# Reshaping an antibody Fv against a SleB domain protein

The target is a cell wall hydrolase SleB domain-containing protein.

Target sequence: MGQDRDVDVLARTLWGEARGEGAAGMVAVGWTIRNRAAKPSWWGRDIVSVCQAPYQFSCWNKSDPNYPYLSGAKQIPAGEYLRAREASLAVISGSQPDPTGGATHYYATTMAKPPAWAAQAKRTATIGRHVFFRDVP

Starting Fv, numbered sequentially along each chain: VH: QVQLQQSGPGLVKPSQTLSLTCTVAGGSISSRDYYWSWIRQPAGKGLEWIGRIYYDGKTYYNPSLKSRVTISVDTSKNQFSLRLSSVTAEDTAVYYCARDGGGPGDGPFYSDVWGKGTTVTVSS VL: AIRMTQSPSSLSASVGDRVTITCQASQDINMALNWYQQKPGKAPKLLIYVADKLHTGVPSRFSGSGFGTDFTFTISSLQPEDIATYYCQQIYGHSSTFGQGTKLEIK

Predicted complex (target, then binder):
């Protein structure tokens, strides 16, 4: 029961955040969410709370064009949902191991200037268009 | 070292608009790492958060003040400003500007640099 | 809006005492809580952010803890310069809220 909601909320978050990054990108983002849930902080203490932490994933903002798909007011296209759900299941079960090296943060490689927190953290992976970091202070 | 320099009148008549400006010195207001906020404190009372702005103009306001508050940014002058309309004696307070760390992608926000405050009295 | 209830509202203690101040949030705010010190006539100063992280330059006698709704601020050995009012601040959502403050005096 709780695992079904975890799988669904994570799948919708991955669809909103990383559907353009393919399966590998969605698994990578999903693992950062799982790593956050395992190390509770301002971002929350479980999959659902980390996904829905205020303003962390813009797709959960009511003004975001994707929010109706996350809330269920509109249907995510079935094929896209199934691919996101497969990534979600792989992350939650651990059937695909963590490709991010324990990361809790990432930023897009297209950013003109890295976020200030990146200078004090350990870069652990580059996957798709994202650079992943752990040990952010 | 970033410093926040406040300016604006200390006396405002009832029903008028309170207008304050905060200038960022020793740094750039156009930073993706920071938000810029206003906080007030009536004499002998606690702190009340008014709102914050990002350099792109995105704002967030205290719901109890939202109908009367406008925060704006002027990146060319390295400044952000507070306007509070239709003031009453209840708006008499010390007004502070602050820099909020945390930024997008690494919340939450914390005010790590503060202006010295501007005492604003609403009186006829 | 998330309400922050701070206890006690005032407190008197001796130099060297362990001082504890608490904040309670009206809902779960994870660790999204800051602590500020305000000395008379001065702007507030950040001491602790994200419940337990010490801001740069803040003495190690200051600490914080908590998760969810109940948060604690501690001064391990009170010093004379710690006379101030202390405020917690929730920063969970877009709208922030301060506690009402705790005035700390030295006996």
């Amino acid at each position: 029961m709780g695992q079904d909601r975890d799988v669904d909320v994570l799948a919708r978050t991955l669809w909103g955040e990383a559907r353009g990054e393919g399966a590998a990108g969605m698994v990578a983002v999903g693992w950062t969410i799982r790593n956050r849930a395992a190390k509770p902080s301002w971002w929350g203490r479980d999959i659902v709370s980390v996904c829905q932490a205020p303003y962390q994933f813009s797709c959960w903002n009511k003004s975001d064009p994707n929010y109706p798909y996350l809330s269920g007011a509109k249907q995510i296209p079935a094929g896209e949902y199934l691919r996101a759900r497969e990534a979600s299941l792989a992350v939650i079960s651990g059937s695909q191991p963590d490709p991010t090296g324990g990361a809790t943060h990432y930023y897009a490689t297209t950013m003109a200037k890295p976020p200030a927190w990146a200078a004090q953290a350990k870069r652990t992976a580059t996957i798709g268009r994202h650079v992943f970091f752990r040990d952010v202070p | 070292q970033v410093q926040l320099q406040q300016s604006g009148p200390g006396l405002v008549k009832p029903s008028q608009t309170l207008s304050l400006t905060c200038t960022v010195a020793g740094g750039s207001i156009s930073s993706r790492d920071y938000y810029w906020s206003w906080i007030r404190q009536p004499a002998g009372k606690g702190l009340e958060w008014i709102g914050r702005i990002y350099y792109d103009g995105k704002t967030y306001y205290n719901p109890s003040l939202k109908s009367r508050v406008t925060i704006s940014v002027d990146t060319s002058k390295n400044q952000f400003s507070l306007r509070l309309s239709s003031v009453t004696a209840e708006d008499t307070a010390v007004y502070y500007c602050a820099r909020d760390g945390g930024g997008p992608g690494d919340g939450p926000f914390y005010s790590d640099v503060w202006g010295k405050g501007t005492t604003v009295t609403v009186s006829s | 809006a998330i309400r922050m209830t701070q206890s006690p509202s005032s407190l008197s203690a001796s130099v060297g005492d362990r001082v504890t101040i608490t904040c309670q949030a009206s809902q779960d705010i994870n660790m999204a809580l800051n602590w500020y010190q305000q000395k008379p006539g001065k702007a507030p100063k950040l001491l602790i952010y994200v419940a337990d992280k010490l801001h740069t330059g803040v003495p190690s006698r200051f600490s914080g803890s908590g998760f969810g709704t109940d948060f604690t601020f501690t001064i391990s050995s009170l010093q004379p310069e710690d006379i101030a009012t202390y405020y917690c601040q929730q920063i969970y959502g877009h709208s922030s809220t301060f506690g009402q403050g705790t005035k700390l005096e030295i006996k």

The structures and binding effects described here are computed predictions rather than measurements.

## Design 1

VH Gly105Pro, VL Asp28Thr and VL Met31Leu together come out far behind the starting Fv in the prediction. Originally, VL Asp28 forms a salt bridge with target Arg45, VL Met31 rests against target Ser41, and VH Gly105 only grazes the surface. Threonine cannot supply that charge, and proline restricts the backbone, but the variant has no reliable placement and we cannot single out a cause.

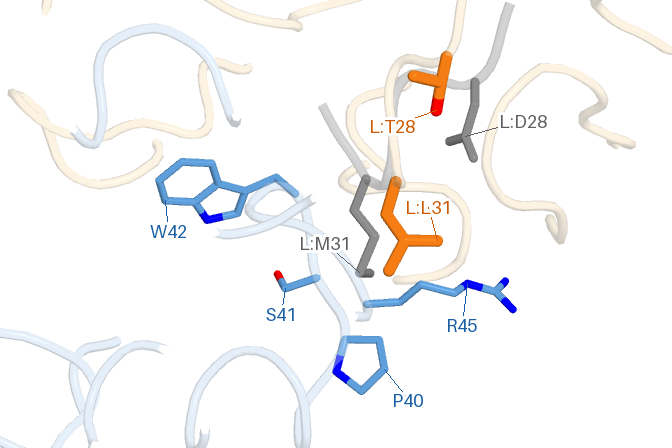
VL Met31Leu and Asp28Thr, with old side chains gray and new ones orange, beside target Pro40, Ser41, Trp42 and Arg45 in blue. Only one of the repeated predictions is pictured each time, with dashes for its possible hydrogen bonds; the text counts only contacts that most of the models share.

## Design 2

With VL Met31Ile alone, the modelled interaction gets much weaker. Methionine lies against target Ser41, whereas the isoleucine variant cannot be positioned with confidence. A stiffer, branched hydrocarbon may fit this target loop poorly.

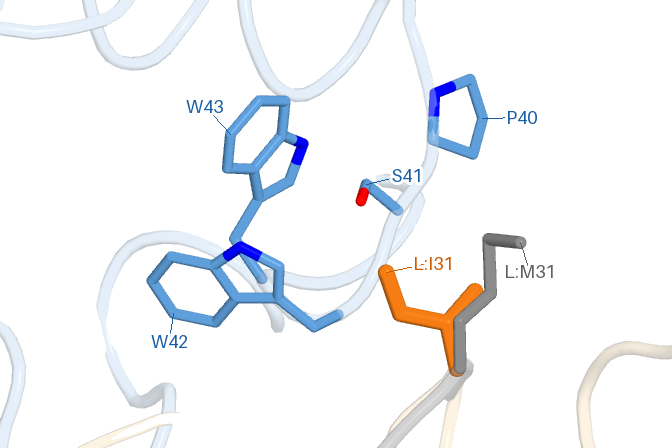
VL Met31Ile, overlaid on the earlier pose, near target Ser41 and Trp42.

## Design 3

VH Asp33Trp falls far behind in the prediction. The CDR-H1 aspartate sits against target Ala116 and hydrogen-bonds to its backbone. The new pose is uncertain, but exchanging a compact hydrogen-bond acceptor for a bulky indole probably spoils that fit.

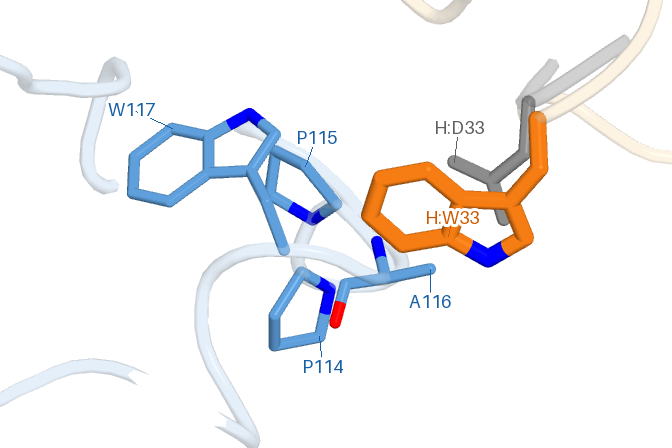
VH Asp33Trp, overlaid on the earlier pose, near target Pro115, Ala116 and Trp117.

## Design 4

VL Gly93Leu leaves the modelled interaction about the same, so the starting Fv remains the working design. Glycine skims target Pro54, and leucine only brushes target Pro54 and Tyr55, apparently finding little use for its extra bulk. Elsewhere, the hydrogen bond from VH Asp106 to target His105 disappears without an evident net cost.

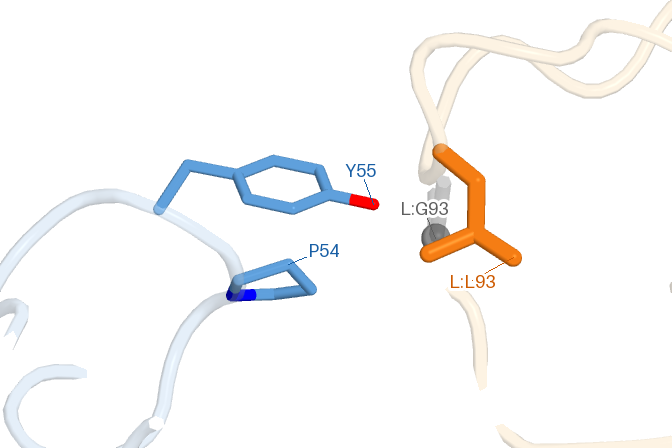
VL Gly93Leu beside target Pro54 and Tyr55.

## Design 5

Combining VH Arg32Lys, VL Asp28Asn and VL His94Asn makes the modelled interaction weaker. Beforehand, VH Arg32 leans on target Met111, VL Asp28 pairs with target Arg45, and VL His94 lies against and hydrogen-bonds to target Tyr55. These mild-looking swaps remove a guanidinium group, a negative charge and a ring. Without a dependable pose, we cannot tell which matters.

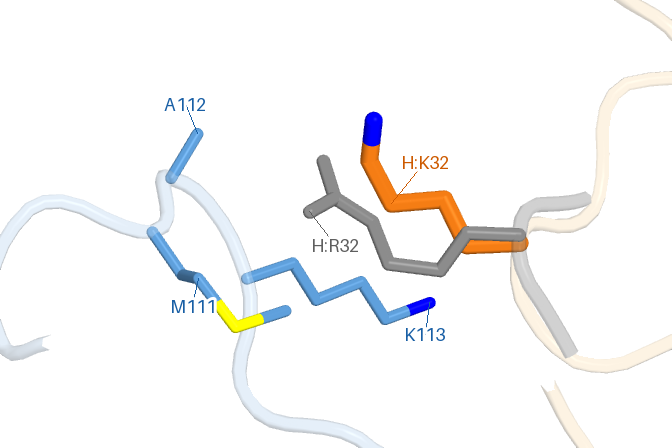
VH Arg32Lys, overlaid on the earlier pose, near target Met111, Ala112 and Lys113.

## Design 6

VL Ala32Leu comes out behind in the prediction. Alanine just reaches target Trp42, and the leucine variant has no trustworthy placement. Added hydrocarbon alone seems a poor match for this spot, despite the neighboring aromatic ring.

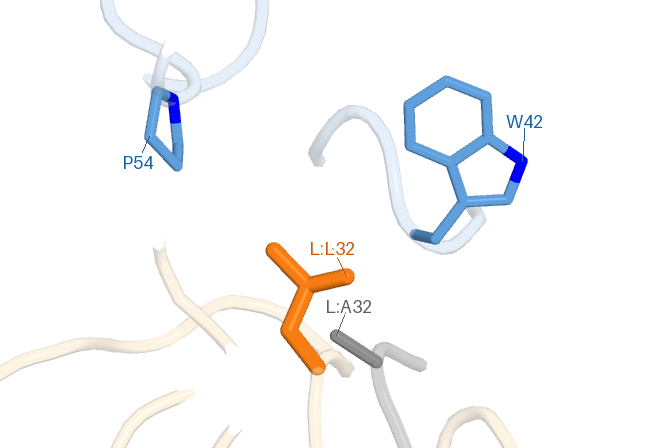
VL Ala32Leu beside target Trp42 and Pro54.

## Design 7

The modelled interaction gets weaker with VL Val50Ala. Both side chains contact target Trp42, but alanine presumably covers less of it. VL Met31 now meets that tryptophan too, without making up the difference. The bond between VH Asp106 and target His105 is also lost, although design 4 tolerates that.

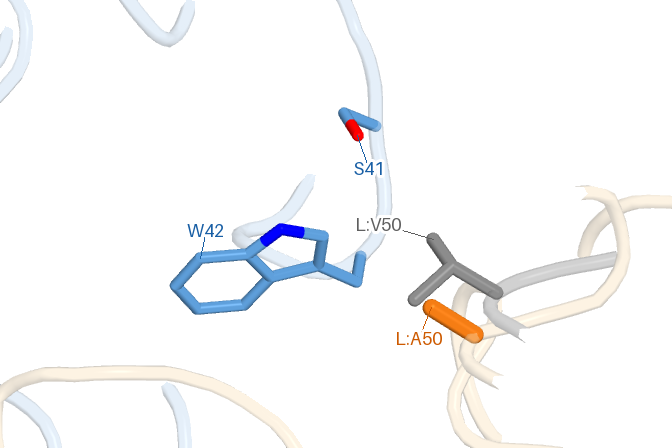
VL Val50Ala beside target Ser41 and Trp42.

## Design 8

VH Gly107Val, VL Val50Asp and VL Gly93Gln put the Fv far behind in the prediction. In the working design, target Trp42 hydrogen-bonds with the VH Gly107 backbone and rests against VL Val50, while VL Gly93 hardly engages the target. Valine could distort CDR-H3, and aspartate could bury a charge beside the tryptophan, but the pose is too uncertain to confirm either idea.

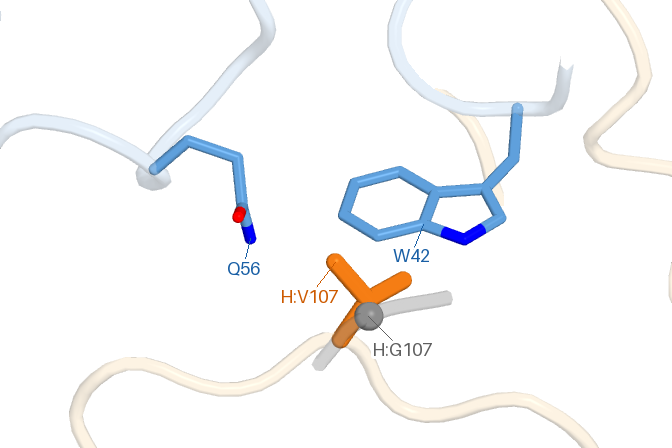
VH Gly107Val, overlaid on the earlier pose, near target Trp42 and Gln56.

## Design 9

With VL Asn30Phe, Gly93Asp and His94Tyr, the modelled interaction gets stronger, and this becomes the working design. VL Phe30 gives up asparagine's hydrogen bond to the target Trp42 backbone, but keeps contact with target Trp42 and Gly44 and extends to Arg45 and Ser49. VL Tyr94 stays against target Tyr55, trading histidine's hydrogen bond there for one to target Asn61. VL Asp93 makes only glancing contact.

Elsewhere, VL Met31 gains contact with target Trp42, and VH Asp106 loses its bond to target His105. The longer reach of the aromatic side chains plausibly explains the gain, though no swap is isolated.

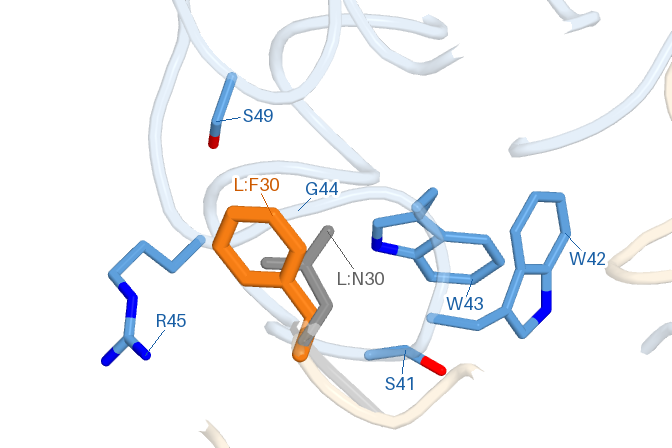
VL Asn30Phe beside target Trp42, Gly44, Arg45 and Ser49.

## Design 10

VH Asp106Gly, VL Met31Asn and VL Ala32Asn come out ahead in the prediction, and all three join the working design. VL Asn31 keeps methionine's contacts with target Ser41 and Trp42 and adds a hydrogen bond to the latter's backbone. VL Asn32 also lies against that tryptophan and bonds to its backbone, where alanine has no persistent contact. Short amides seem well suited to this accessible stretch of main chain.

VH Gly106 exchanges aspartate's contact with target Trp117 for a backbone hydrogen bond to target Gln56. Meanwhile, VH Gly105 loses a backbone bond to target His105, and VL Phe30 lets go of target Trp42 and Ser49. The net gain belongs to the combination.

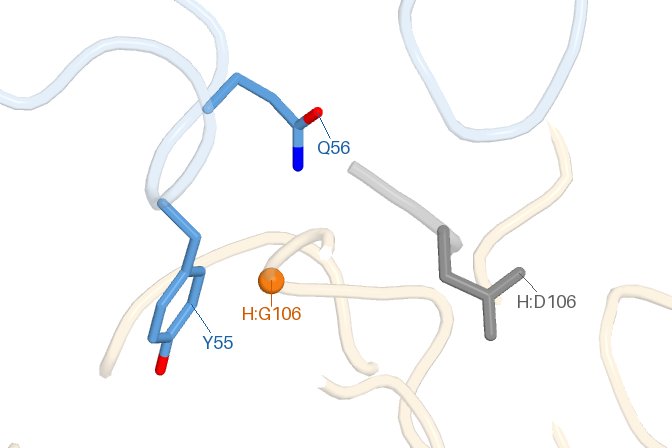
VH Asp106Gly, with the old binder overlaid on the new pose, near target Tyr55 and Gln56.

## Design 11

VH Lys58Gln, VH Tyr60Gly and VL Tyr94Glu make the modelled interaction much weaker. VH Lys58 has little contact to lose, but VH Tyr60 flanks target Tyr55, and glycine leaves that site empty. VL Glu94 still meets target Tyr55, bonding to it through the binder backbone, yet lacks tyrosine's contacts with target Pro54 and Asn61. VH Arg32 also shifts from target Met111 to Lys113, and VL Phe30 regains target Ser49. Stripping aromatic rings from around target Tyr55 is the likeliest cost.

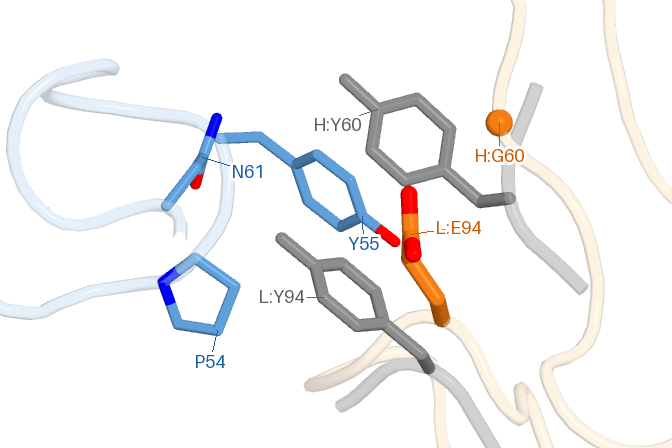
VL Tyr94Glu and VH Tyr60Gly beside target Pro54, Tyr55 and Asn61.

## Design 12

VL Asp93Gly, a return to the starting residue, comes out ahead in the prediction and is kept in the working design. Both residues merely skim target Pro54 and Tyr55, so the benefit looks indirect. VL Tyr94 gains a backbone hydrogen bond to target Tyr55 and settles against target Asn61, while VL Phe30 recovers target Ser49. Since leucine is tolerated here in design 4, aspartate's charge may matter more than its size. A favorable combination such as design 9 can carry a swap later worth undoing.

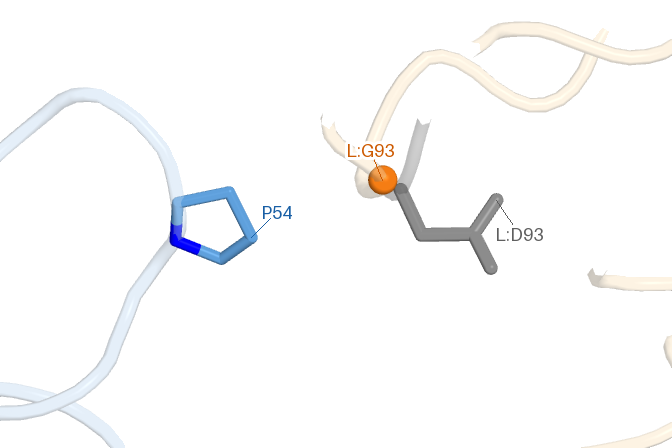
VL Asp93Gly beside target Pro54.

## Design 13

After VL Asn32Gln, the modelled interaction is much weaker. Both amides lie against target Trp42 and hydrogen-bond to its backbone, so the contacts do not explain the drop. Perhaps the extra methylene makes the same bond possible only with strain.

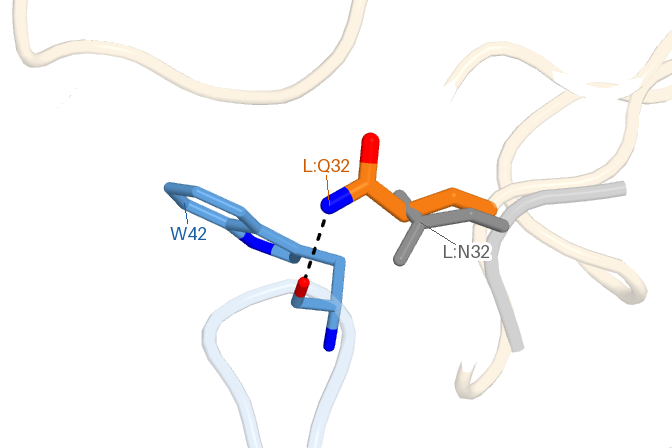
VL Asn32Gln beside target Trp42.

## Design 14

VL Phe30Leu finishes behind the working design in the prediction. Leucine keeps target Gly44 and Arg45 but meets Ser41 instead of Ser49. Contacts also lapse between VL Phe67 and target Arg45, VL Tyr92 and target Pro54, and VL Tyr94 and target Asn61. New ones, from VH Asp33 to target Pro115, VL Asn31 to target Ser41 and VL Lys53 to target Pro137, do not compensate. The broad phenyl ring may help seat the surrounding VL residues.

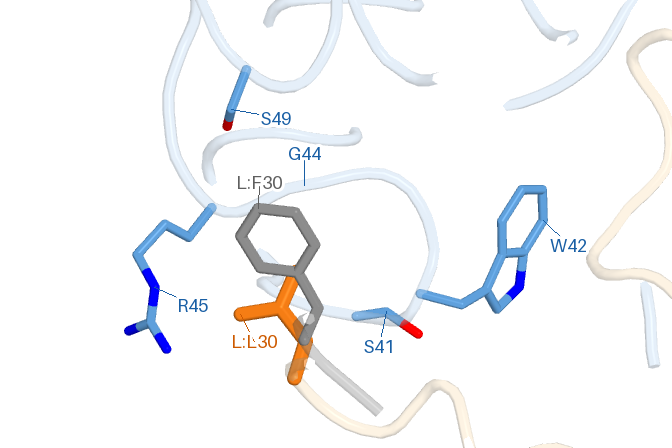
VL Phe30Leu beside target Ser41, Gly44, Arg45 and Ser49.

## Design 15

Together, VH Arg52Gln, VL Asp28Lys and VL Tyr94Thr land far behind in the prediction. In the working design, VH Arg52 hydrogen-bonds to target Tyr55, VL Asp28 pairs with target Arg45, and VL Tyr94 spans target Pro54, Tyr55 and Asn61. No reliable pose emerges, but lysine would be expected to repel the target arginine, and the shorter replacements may leave the target tyrosine less enclosed.

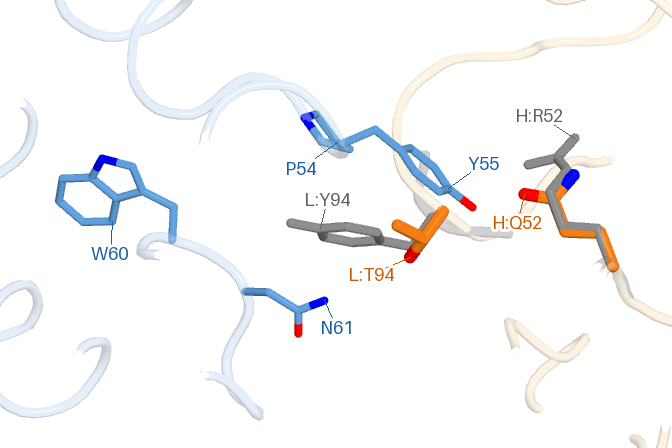
VL Tyr94Thr and VH Arg52Gln, overlaid on the earlier pose, near target Pro54, Tyr55 and Asn61.

## Design 16

The combination of VH Gly106Tyr, VL Phe30Trp and VL Asn31Leu greatly weakens the modelled interaction. VH Tyr106 actually engages more than glycine, lying against target Trp117 and bonding through its own backbone to target His105. However, VL Trp30 trades target Arg45 for Trp43, VL Leu31 loses the hydrogen bond to the target Trp42 backbone, and VL Phe67 leaves target Ser41. The disturbance around CDR-L1 probably outweighs any gain in CDR-H3.

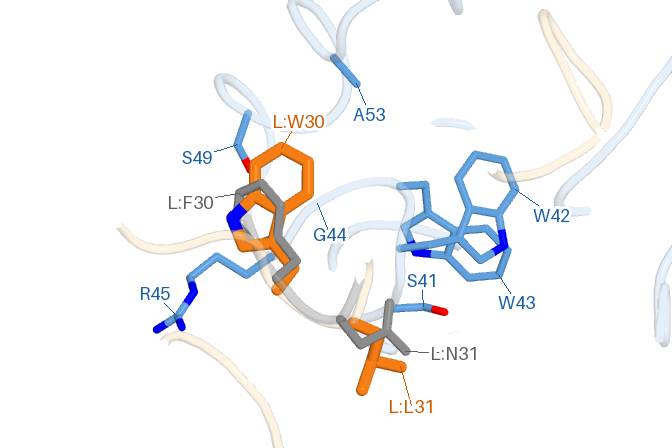
VL Phe30Trp and Asn31Leu beside target Ser41, Trp42, Trp43 and Arg45.

## Design 17

With VH Gly105His, VL Phe30Asn and VL Asn32Lys, the Fv comes out far behind in the prediction. The swaps alter a glycine whose backbone bonds to target His105, the ring covering target Gly44, Arg45 and Ser49, and an amide bonded to the target Trp42 backbone. The new pose is unreliable, though designs 13 and 14 suggest that both VL positions are sensitive.

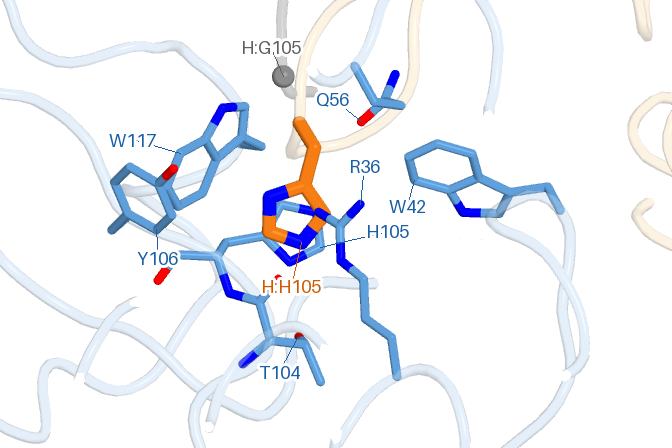
VH Gly105His, overlaid on the earlier pose, near target Arg36, Gln56 and His105.

## The final design and what the target favors

Design 12 is the best overall, far ahead of the start in the prediction and with a confidently modelled interface. It carries VH Asp106Gly and VL Asn30Phe, Met31Asn, Ala32Asn and His94Tyr.

Final sequence: VH: QVQLQQSGPGLVKPSQTLSLTCTVAGGSISSRDYYWSWIRQPAGKGLEWIGRIYYDGKTYYNPSLKSRVTISVDTSKNQFSLRLSSVTAEDTAVYYCARDGGGPGGGPFYSDVWGKGTTVTVSS VL: AIRMTQSPSSLSASVGDRVTITCQASQDIFNNLNWYQQKPGKAPKLLIYVADKLHTGVPSRFSGSGFGTDFTFTISSLQPEDIATYYCQQIYGYSSTFGQGTKLEIK

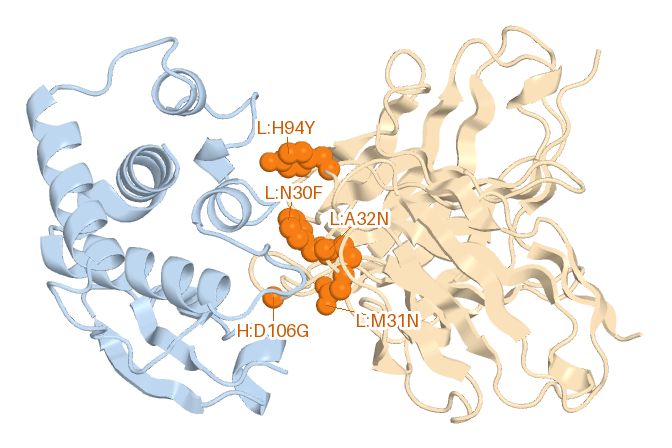
The final complex, with the target pale blue, the binder pale orange and side chains changed from the start as orange spheres.

Along target Pro40 to Ser49, the predictions favor an acid at VL 28 facing target Arg45, phenylalanine at VL 30, and short amides at VL 31 and 32 for the target Trp42 backbone. VL Phe67 and VH Pro108 add nonpolar contact. Single swaps directly support VL Phe30 and Asn32, while the evidence for VL Asp28 and Asn31 comes from combinations.

Around target Tyr55, they favor an aromatic enclosure of VH Tyr35, Tyr60 and Phe109 with VL Tyr94, plus a hydrogen bond from VH Arg52. VL Tyr92 covers neighboring target Pro54. Elsewhere, VH Arg32 meets target Met111, the compact VH Asp33 bonds to target Ala116, and the VH Gly105 backbone bonds to target His105.

The predictions argue against isoleucine at VL 31, leucine or glutamine at VL 32, shrinking VL Phe30 or Val50, aspartate at VL 93, tryptophan at VH 33, and combinations that remove the rings around target Tyr55.